# A minibinder against a Bacillus DUF2283 domain-containing protein

Target, a DUF2283 domain-containing protein from Bacillus: MNLITYDKEAKMGYIHLIPLYSNSHIEFTDELDENPKIMLDIDNQGRIVGIELFGELSNLLKEFVKQKKIYRKKMYEDKKIYSFRINSNSYLKTISLKGITFYFADEMYKEFLGFDIVEIEPYDKYVLDSMSY

Starting minibinder, 92 residues: MEEEERHRLLFYRMLRIIAYIRDELRRGRPRVYPVLRGGDFRIEFFAYPDGEIEVVVYRKDSDEELFSETFDASMDQDSLERRARAIAERLR

Modelled complex:
Amino acid sequence: MNLITYDKEAKMGYIHLIPLYSNSHIEFTDELDENPKIMLDIDNQGRIVGIELFGELSNLLKEFVKQKKIYRKKMYEDKKIYSFRINSNSYLKTISLKGITFYFADEMYKEFLGFDIVEIEPYDKYVLDSMSY
Amino acid sequence: MEEEERHRLLFYRMLRIIAYIRDELRRGRPRVYPVLRGGDFRIEFFAYPDGEIEVVVYRKDSDEELFSETFDASMDQDSLERRARAIAERLR
């Protein structure tokens, strides 16, 4: 299974935060209020399980399509977190939703940098470890 | 976001959601599926055991149905795309 997909014609990219198991399905798809080119898929357990990027944002995902591991494990305040980054640019703004922190390089939330899974309990640690370097 | 870009976005989002539901139906998982919320519309998807996928469109702040369309899990990709595009055009 490809964790990250990119469709050049549609200008769409998608990040699977985790694979969906038989007791989980997408229940809602919501645009991010701050940037409607970003959409979040939320499962029946209230977890963010997917992120859709549209337009020029989708180009950021092109070089990640074949990667089987997407997270770097980090320690933050003595807690393990799982971090995905598109590049090493510094952030200016964040959005925190459902235990995920999203990072942006600009004040208008247009330059998406990635996200951290900060509250890891809902996201089976062994699944996250299997997707991590 | 410009209006034409938003209509292309809506078309591709609906197509992705319908493809997801088709896969779930092939796994024997009929149920009420993702509510797409954004802009002036709310779109609900219903998947039935016989393979029918119903797409129901409401205004954001209303429970009054504007229209509905049906898809079938056996439709080929070209047919799905044509029908999803027609819905997106009605929402201009």

The site combined an exposed strand edge, target E27 to E31, with a neighbouring surface where the acidic E31, D41 and E52 lay among M12, Y14, M39 and F54. Target S22, H25 and I26 formed a loop at one rim. The binder laid helix 1 across the surface and paired strand 1 with the edge. Nothing here was measured: all structures and binding effects are computational predictions.

## The rims and the acidic patch

E24F/Y33W appeared neutral for predicted binding, and the starting design remained the running best. Binder E24, on helix 1, had only grazed target H25, and the phenylalanine packed against it. On strand 1, the tryptophan stayed as peripheral as the tyrosine had been. Small gains along the target loop came with lost contacts to target T29, and the two may have cancelled.

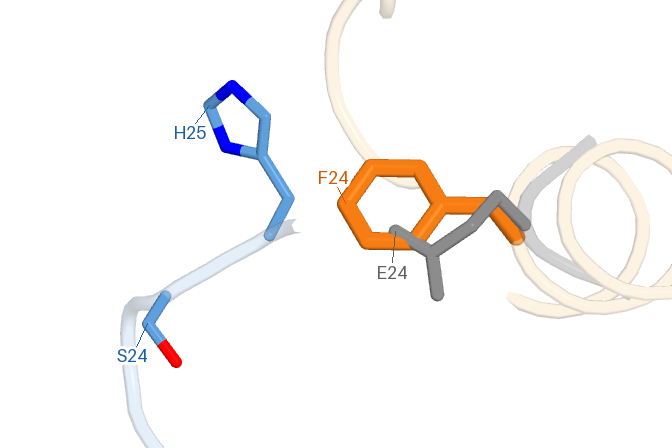
E24F near target S24 and H25, with the old side chain gray, the new one orange and target residues blue. The close-ups each come from a single predicted structure, whose polar contacts are dashed; the text counts only contacts that most of the models share.

R16F/R31L gave what was likely a far poorer binder than the running best, with no reliable pose. From helix 1, binder R16 had rested on target Y14 and formed salt bridges with D41 and E52, while the binder's loop residue R31 had hydrogen-bonded to target H25. A phenyl ring beside two carboxylates is a plausible culprit, although the replacements were not separated.

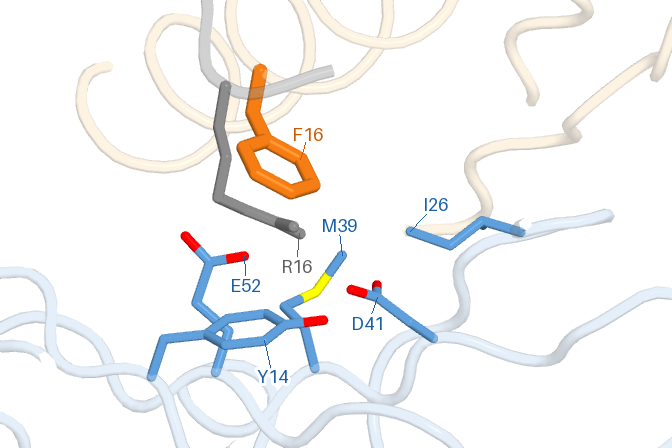
R16F among target Y14, I26, M39, D41 and E52.

With R13F/R37E, the binder was predicted to grip much worse, and its placement became uncertain. Binder R13, on helix 1, had bridged target E31 and E52, packed on M39 and hydrogen-bonded to the P36 backbone. Binder R37, on strand 1, had formed a salt bridge with target D30. Phenylalanine can make none of those polar bonds, and glutamate would be expected to repel D30.

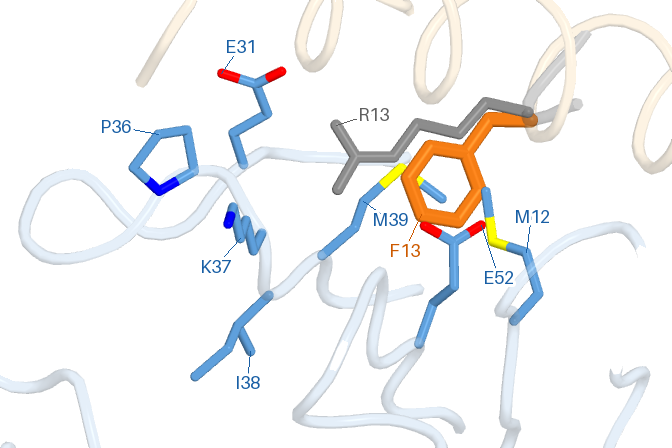
R13F, overlaid on the earlier pose, with target E31, P36, M39 and E52.

M1R appeared to leave modelled binding about where it was, and was not kept. The binder's N-terminal methionine had lain against target P36 and K37, whereas the arginine found no lasting partner. That terminal packing probably contributed little.

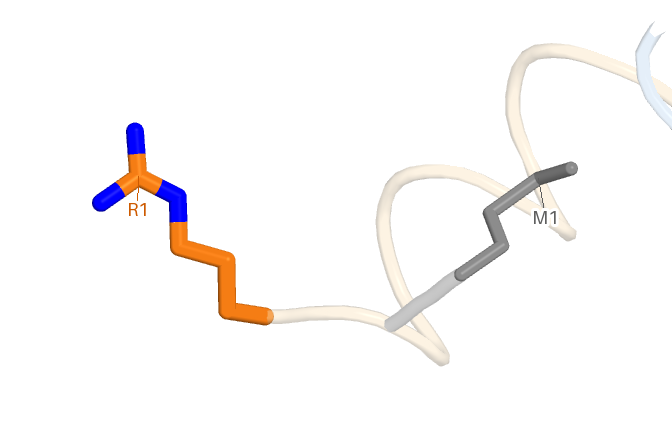
M1R, with the old binder overlaid on the new pose and no target residue close enough to draw.

## Helix 1 and the paired strand

Y12R/L36M yielded a binder predicted to be far better, and it became the running best. On helix 1, the arginine packed against target A10 and M12, as the tyrosine had. On strand 1, the leucine had only brushed target T29 and M39, but the longer, flexible methionine settled onto M39. Binder R16 also gained packing on target E52, and the backbone of binder G39 hydrogen-bonded to target E31, though binder R13 and V35 each gave up a contact. Better filling beside the strand and extra positive charge near an acidic surface could both have helped, but neither replacement was tested alone.

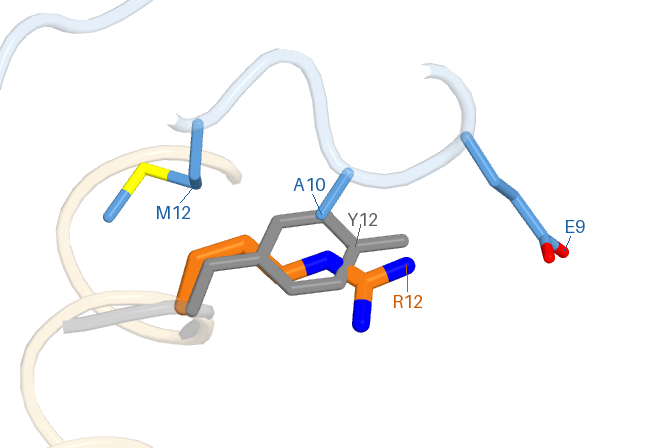
Y12R beside target E9, A10 and M12.

With V35P/M36L, the predicted grip was much weaker and no dependable pose emerged. Binder V35 had paired its backbone with target E27 and T29 and packed on F28. Proline lacks the amide hydrogen such pairing needs. Returning to leucine may also have cost the packing on target M39, but the starting design had docked with that leucine, so proline was the stronger suspect.

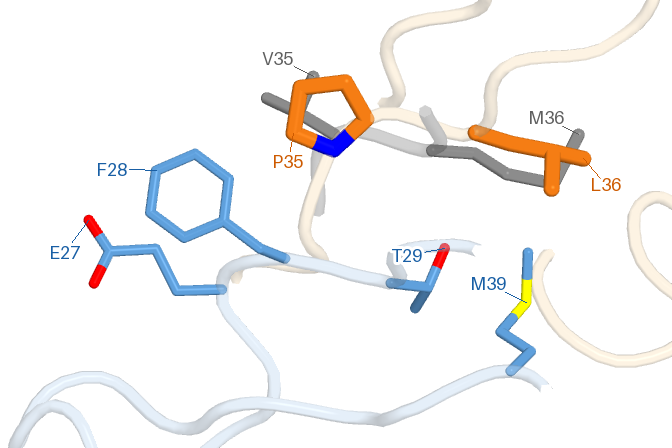
V35P/M36L, overlaid on the earlier pose, with target E27, F28, T29 and M39.

Y20L on its own appeared to compromise binding severely, leaving the modelled complex unsettled. Binder Y20, on helix 1, had packed against target I26 and hydrogen-bonded to its backbone. Leucine is hydrophobic but shorter and has no hydroxyl, which suggested that this spot needed the tyrosine's reach, its hydrogen bond, or both.

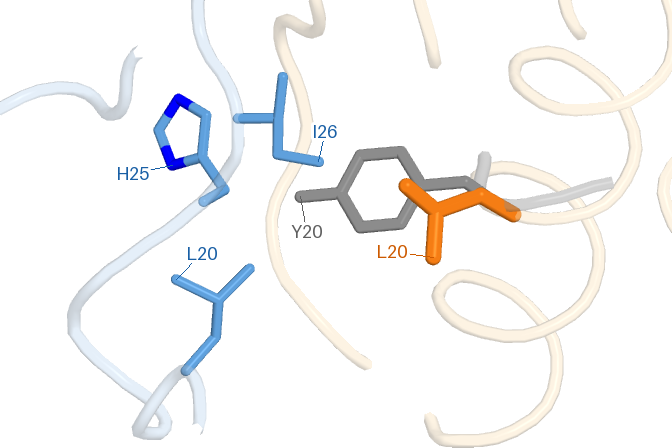
Y20L near target L20, H25 and I26.

R13E also made a likely far poorer binder than the running best, one that could not be placed with confidence. It put a carboxylate where binder R13 had joined target E31, E52 and the P36 backbone. Attraction presumably became repulsion, and this single replacement showed how much the prediction depended on position 13.

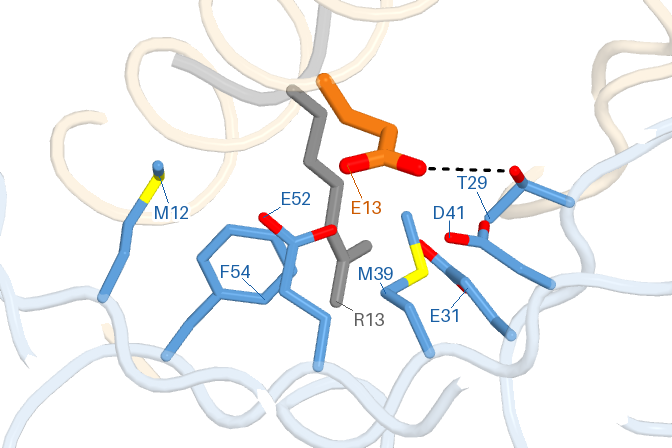
R13E among target M12, E31, M39, D41 and E52.

With R37K, the binder was predicted to grip worse, though it still docked. Binder R37 had packed on target F28, formed a salt bridge with D30 and paired its backbone with T29 and E31. The lysine only skimmed that strand, and the bonds from binder R6 and G39 to target E31 disappeared, as did the packing of binder I17 on target T29. Charge alone was evidently insufficient. Arginine's longer side chain and flat guanidinium may have held this end of the pairing in place.

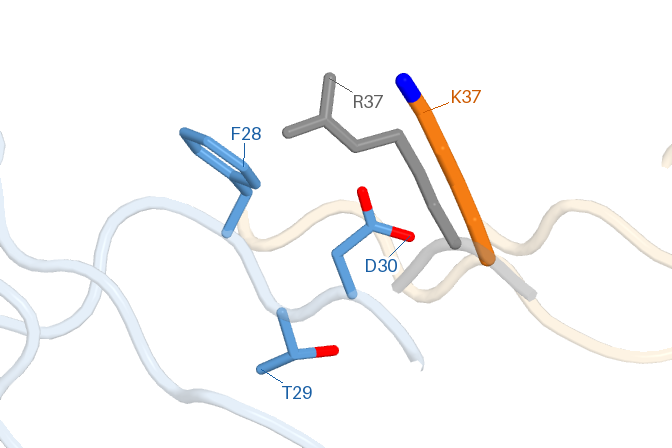
R37K alongside target F28, T29 and D30.

## Along helix 1 and the loop beyond it

I17V/Y20W appeared to be very damaging to predicted binding, and no convincing pose remained. On helix 1, binder I17 had packed against target T29, a contact the shorter valine might not reach. Tryptophan kept position 20 aromatic, but it is bulkier and cannot put a donor where tyrosine puts its hydroxyl, so the bond to the target I26 backbone was probably at risk.

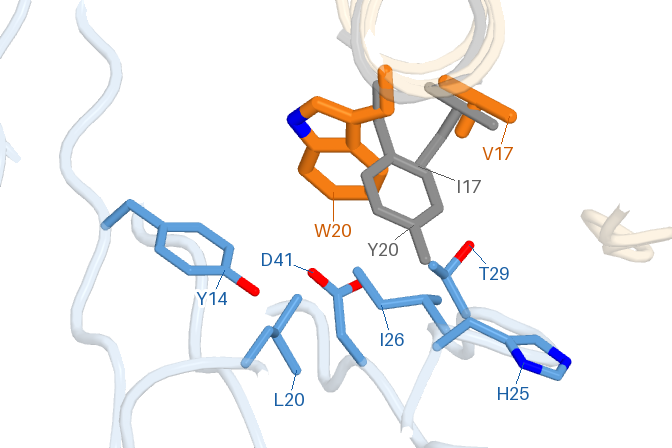
I17V/Y20W with target Y14, L20, H25, I26 and T29.

Y20H/R29K was likely far poorer than the running best too, with no well-defined complex. Histidine can donate a hydrogen bond, but it may have been too short to reach target I26 as the tyrosine had. The binder's loop residue R29 had packed on target S22 and hydrogen-bonded to the backbones of S22 and S24. Those bonds varied between models, which made position 20 the likelier source of trouble.

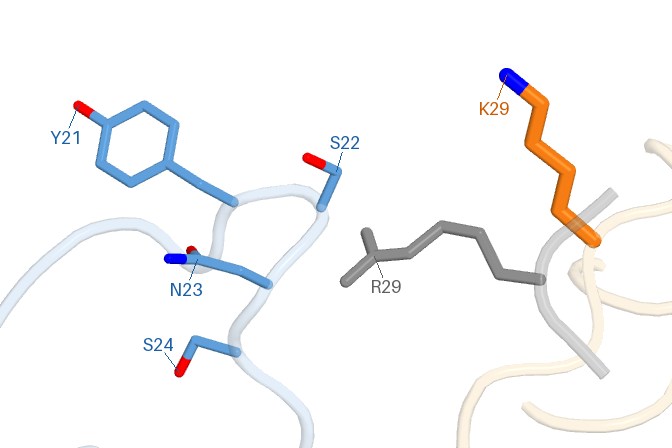
R29K next to target Y21, S22, N23 and S24.

With Y20W/R31N, the modelled grip again fell sharply and the pose was unreliable. In the running best, the binder's loop residue R31 made only glancing contact with target H25, so it had little to lose at the interface. Suspicion therefore fell on the tryptophan and the loss of tyrosine's fit against target I26, although an effect of the asparagine on the binder's loop could not be excluded.

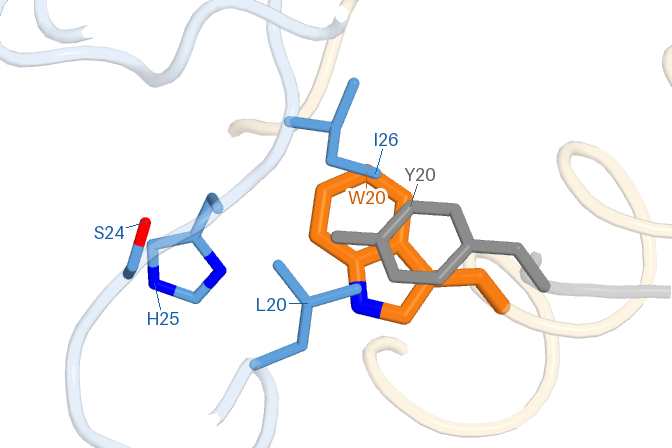
Y20W near target L20, S24, H25 and I26.

R6N appeared to weaken binding greatly, although the model retained a pose. Binder R6, early in helix 1, had formed a salt bridge with target E31, and the short, neutral asparagine made no consistent contact. Packing also vanished between binder M1 and target P36, binder E5 and target F54, and binder R16 and target E52. The salt bridge may have tethered this end of the helix.

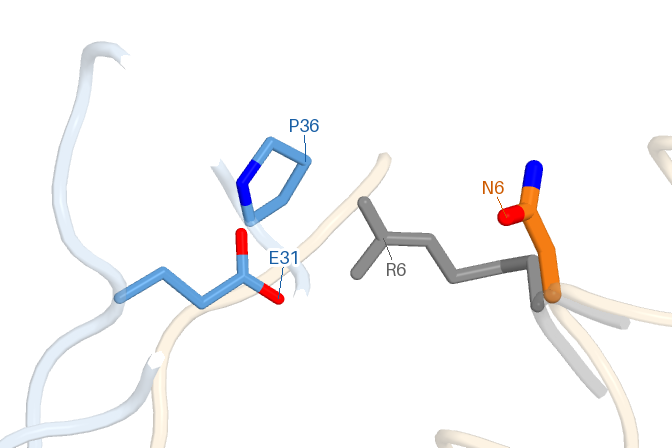
R6N with target E31 and P36.

E5Q/I17N produced a binder expected to be far poorer than the running best, without a trustworthy pose. Binder E5, on helix 1, had formed a salt bridge with target K37 and packed on F54. Glutamine preserves its shape but removes its charge, while asparagine put a polar group where binder I17 had met target T29. Either could have been responsible.

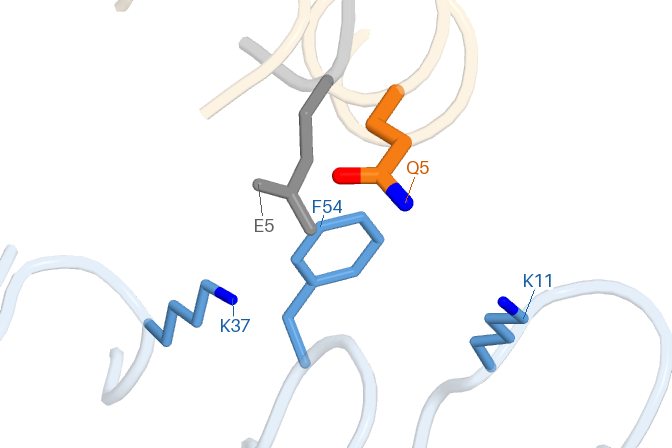
E5Q near target K11, K37 and F54.

With R13L/R37K, the binder was predicted to hold on far less well, and its position was unresolved. Leucine might preserve some of the packing of binder R13 on target M39, but not its bonds to E31, E52 or the P36 backbone. R37K alone had loosened contact with the target strand at a smaller cost, so the leucine probably added damage of its own.

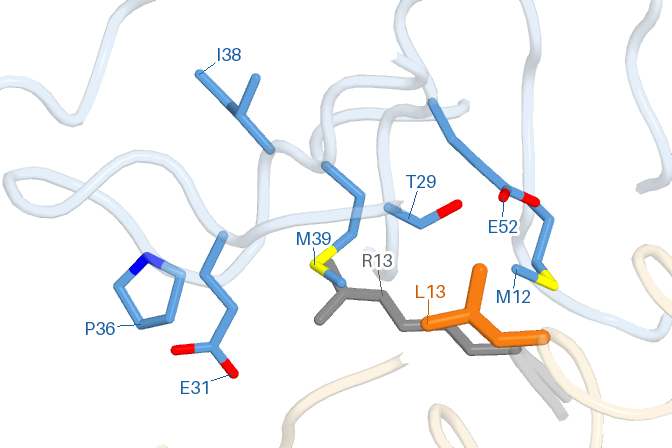
R13L among target E31, P36, M39 and E52.

R12E/M36Q appeared to undermine binding badly, with no credible pose computed. Binder R12 had rested on target A10 and M12, and binder M36 on target M39. Glutamate brought negative charge toward an already acidic site, and glutamine made a hydrophobic contact polar. Both seemed ill suited, but their shares could not be told apart.

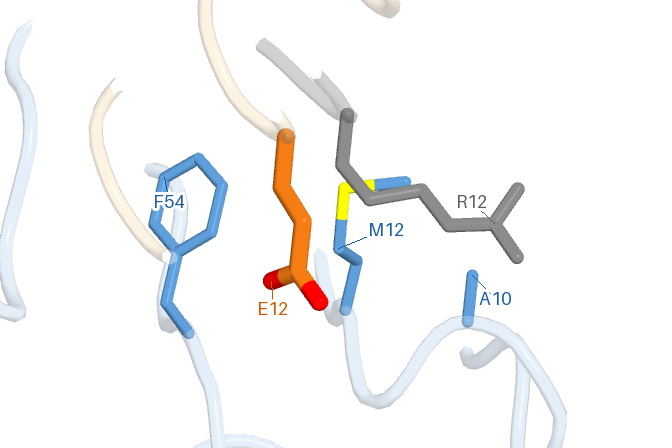
R12E beside target A10, M12 and F54.

## The ends of strand 1

G38T gave a likely better binder and became the running best. Binder G38, at the end of strand 1, had scarcely reached target E31, whereas the threonine packed against it and made a hydrogen bond. Threonine also favors strand geometry much more than glycine does, so it may have steadied the pairing while adding a contact.

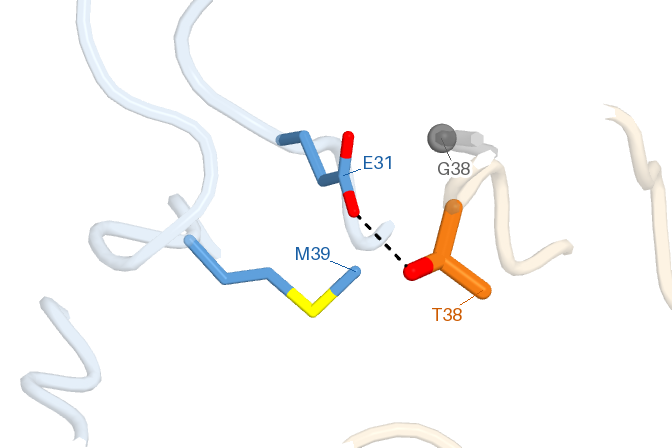
G38T with target E31 and M39.

With R29F/P34V added, the binder was predicted to grip better, and both replacements were kept. The binder's loop residue R29 had by then only brushed target Y21 and S22, but the phenylalanine packed on S22 and H25. On strand 1, the proline had made slight contact with target I26 and E27, and the valine packed on I26. Binder E24 also gained a hydrogen bond to target H25. Closer packing at this rim and a residue better suited to a strand could each explain the gain.

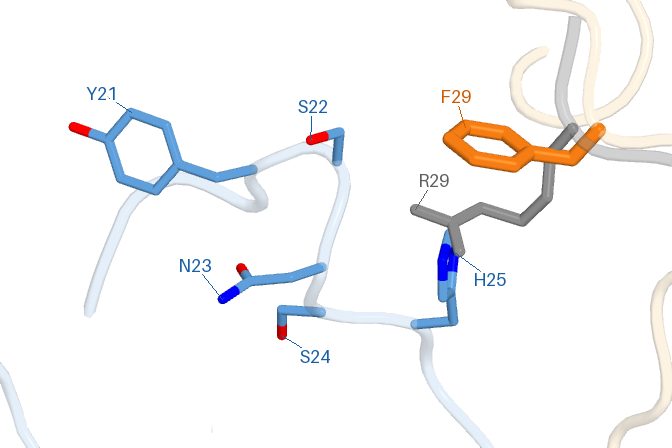
R29F along target Y21, S22, N23, S24 and H25.

## What this target wants

The best design overall carried Y12R/R29F/P34V/L36M/G38T. It had a confidently modelled interface and was predicted to bind far better than the starting design.

Final sequence: MEEEERHRLLFRRMLRIIAYIRDELRRGFPRVYVVMRTGDFRIEFFAYPDGEIEVVVYRKDSDEELFSETFDASMDQDSLERRARAIAERLR

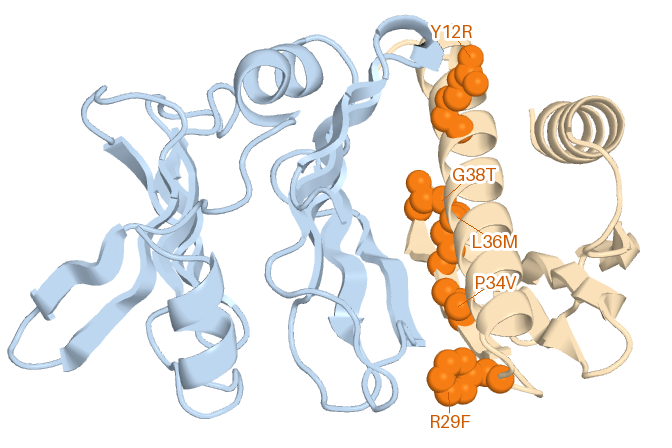
The whole final complex, with the target pale blue, the binder pale orange and the changed side chains as orange spheres.

The predictions favored arginines facing the target's carboxylates: binder R6 at target E31, R13 between E31 and E52, and R37 at D30, where even lysine fell short. They also favored tyrosine at binder position 20, packed on target I26 and bonded to its backbone. Single replacements supported each of these positions. Binder R16 at target D41 and E52, E5 at target K37 and I17 at target T29 looked worth keeping too, though they were changed only in pairs.

Along the target's exposed edge, the models preferred an unbroken binder strand, with V35 and R37 supplying backbone pairing and a threonine at 38 engaging target E31. Two further gains came as pairs: arginine at 12 with methionine at 36, and phenylalanine at 29 with valine at 34, the latter pair packing against the target loop. Binder positions 1, 24 and 33 seemed tolerant of the replacements tried.

The predictions argued against acidic or purely hydrophobic side chains in place of the arginines at the acidic patch, proline in the middle of the paired strand, and leucine, histidine or tryptophan in place of binder Y20.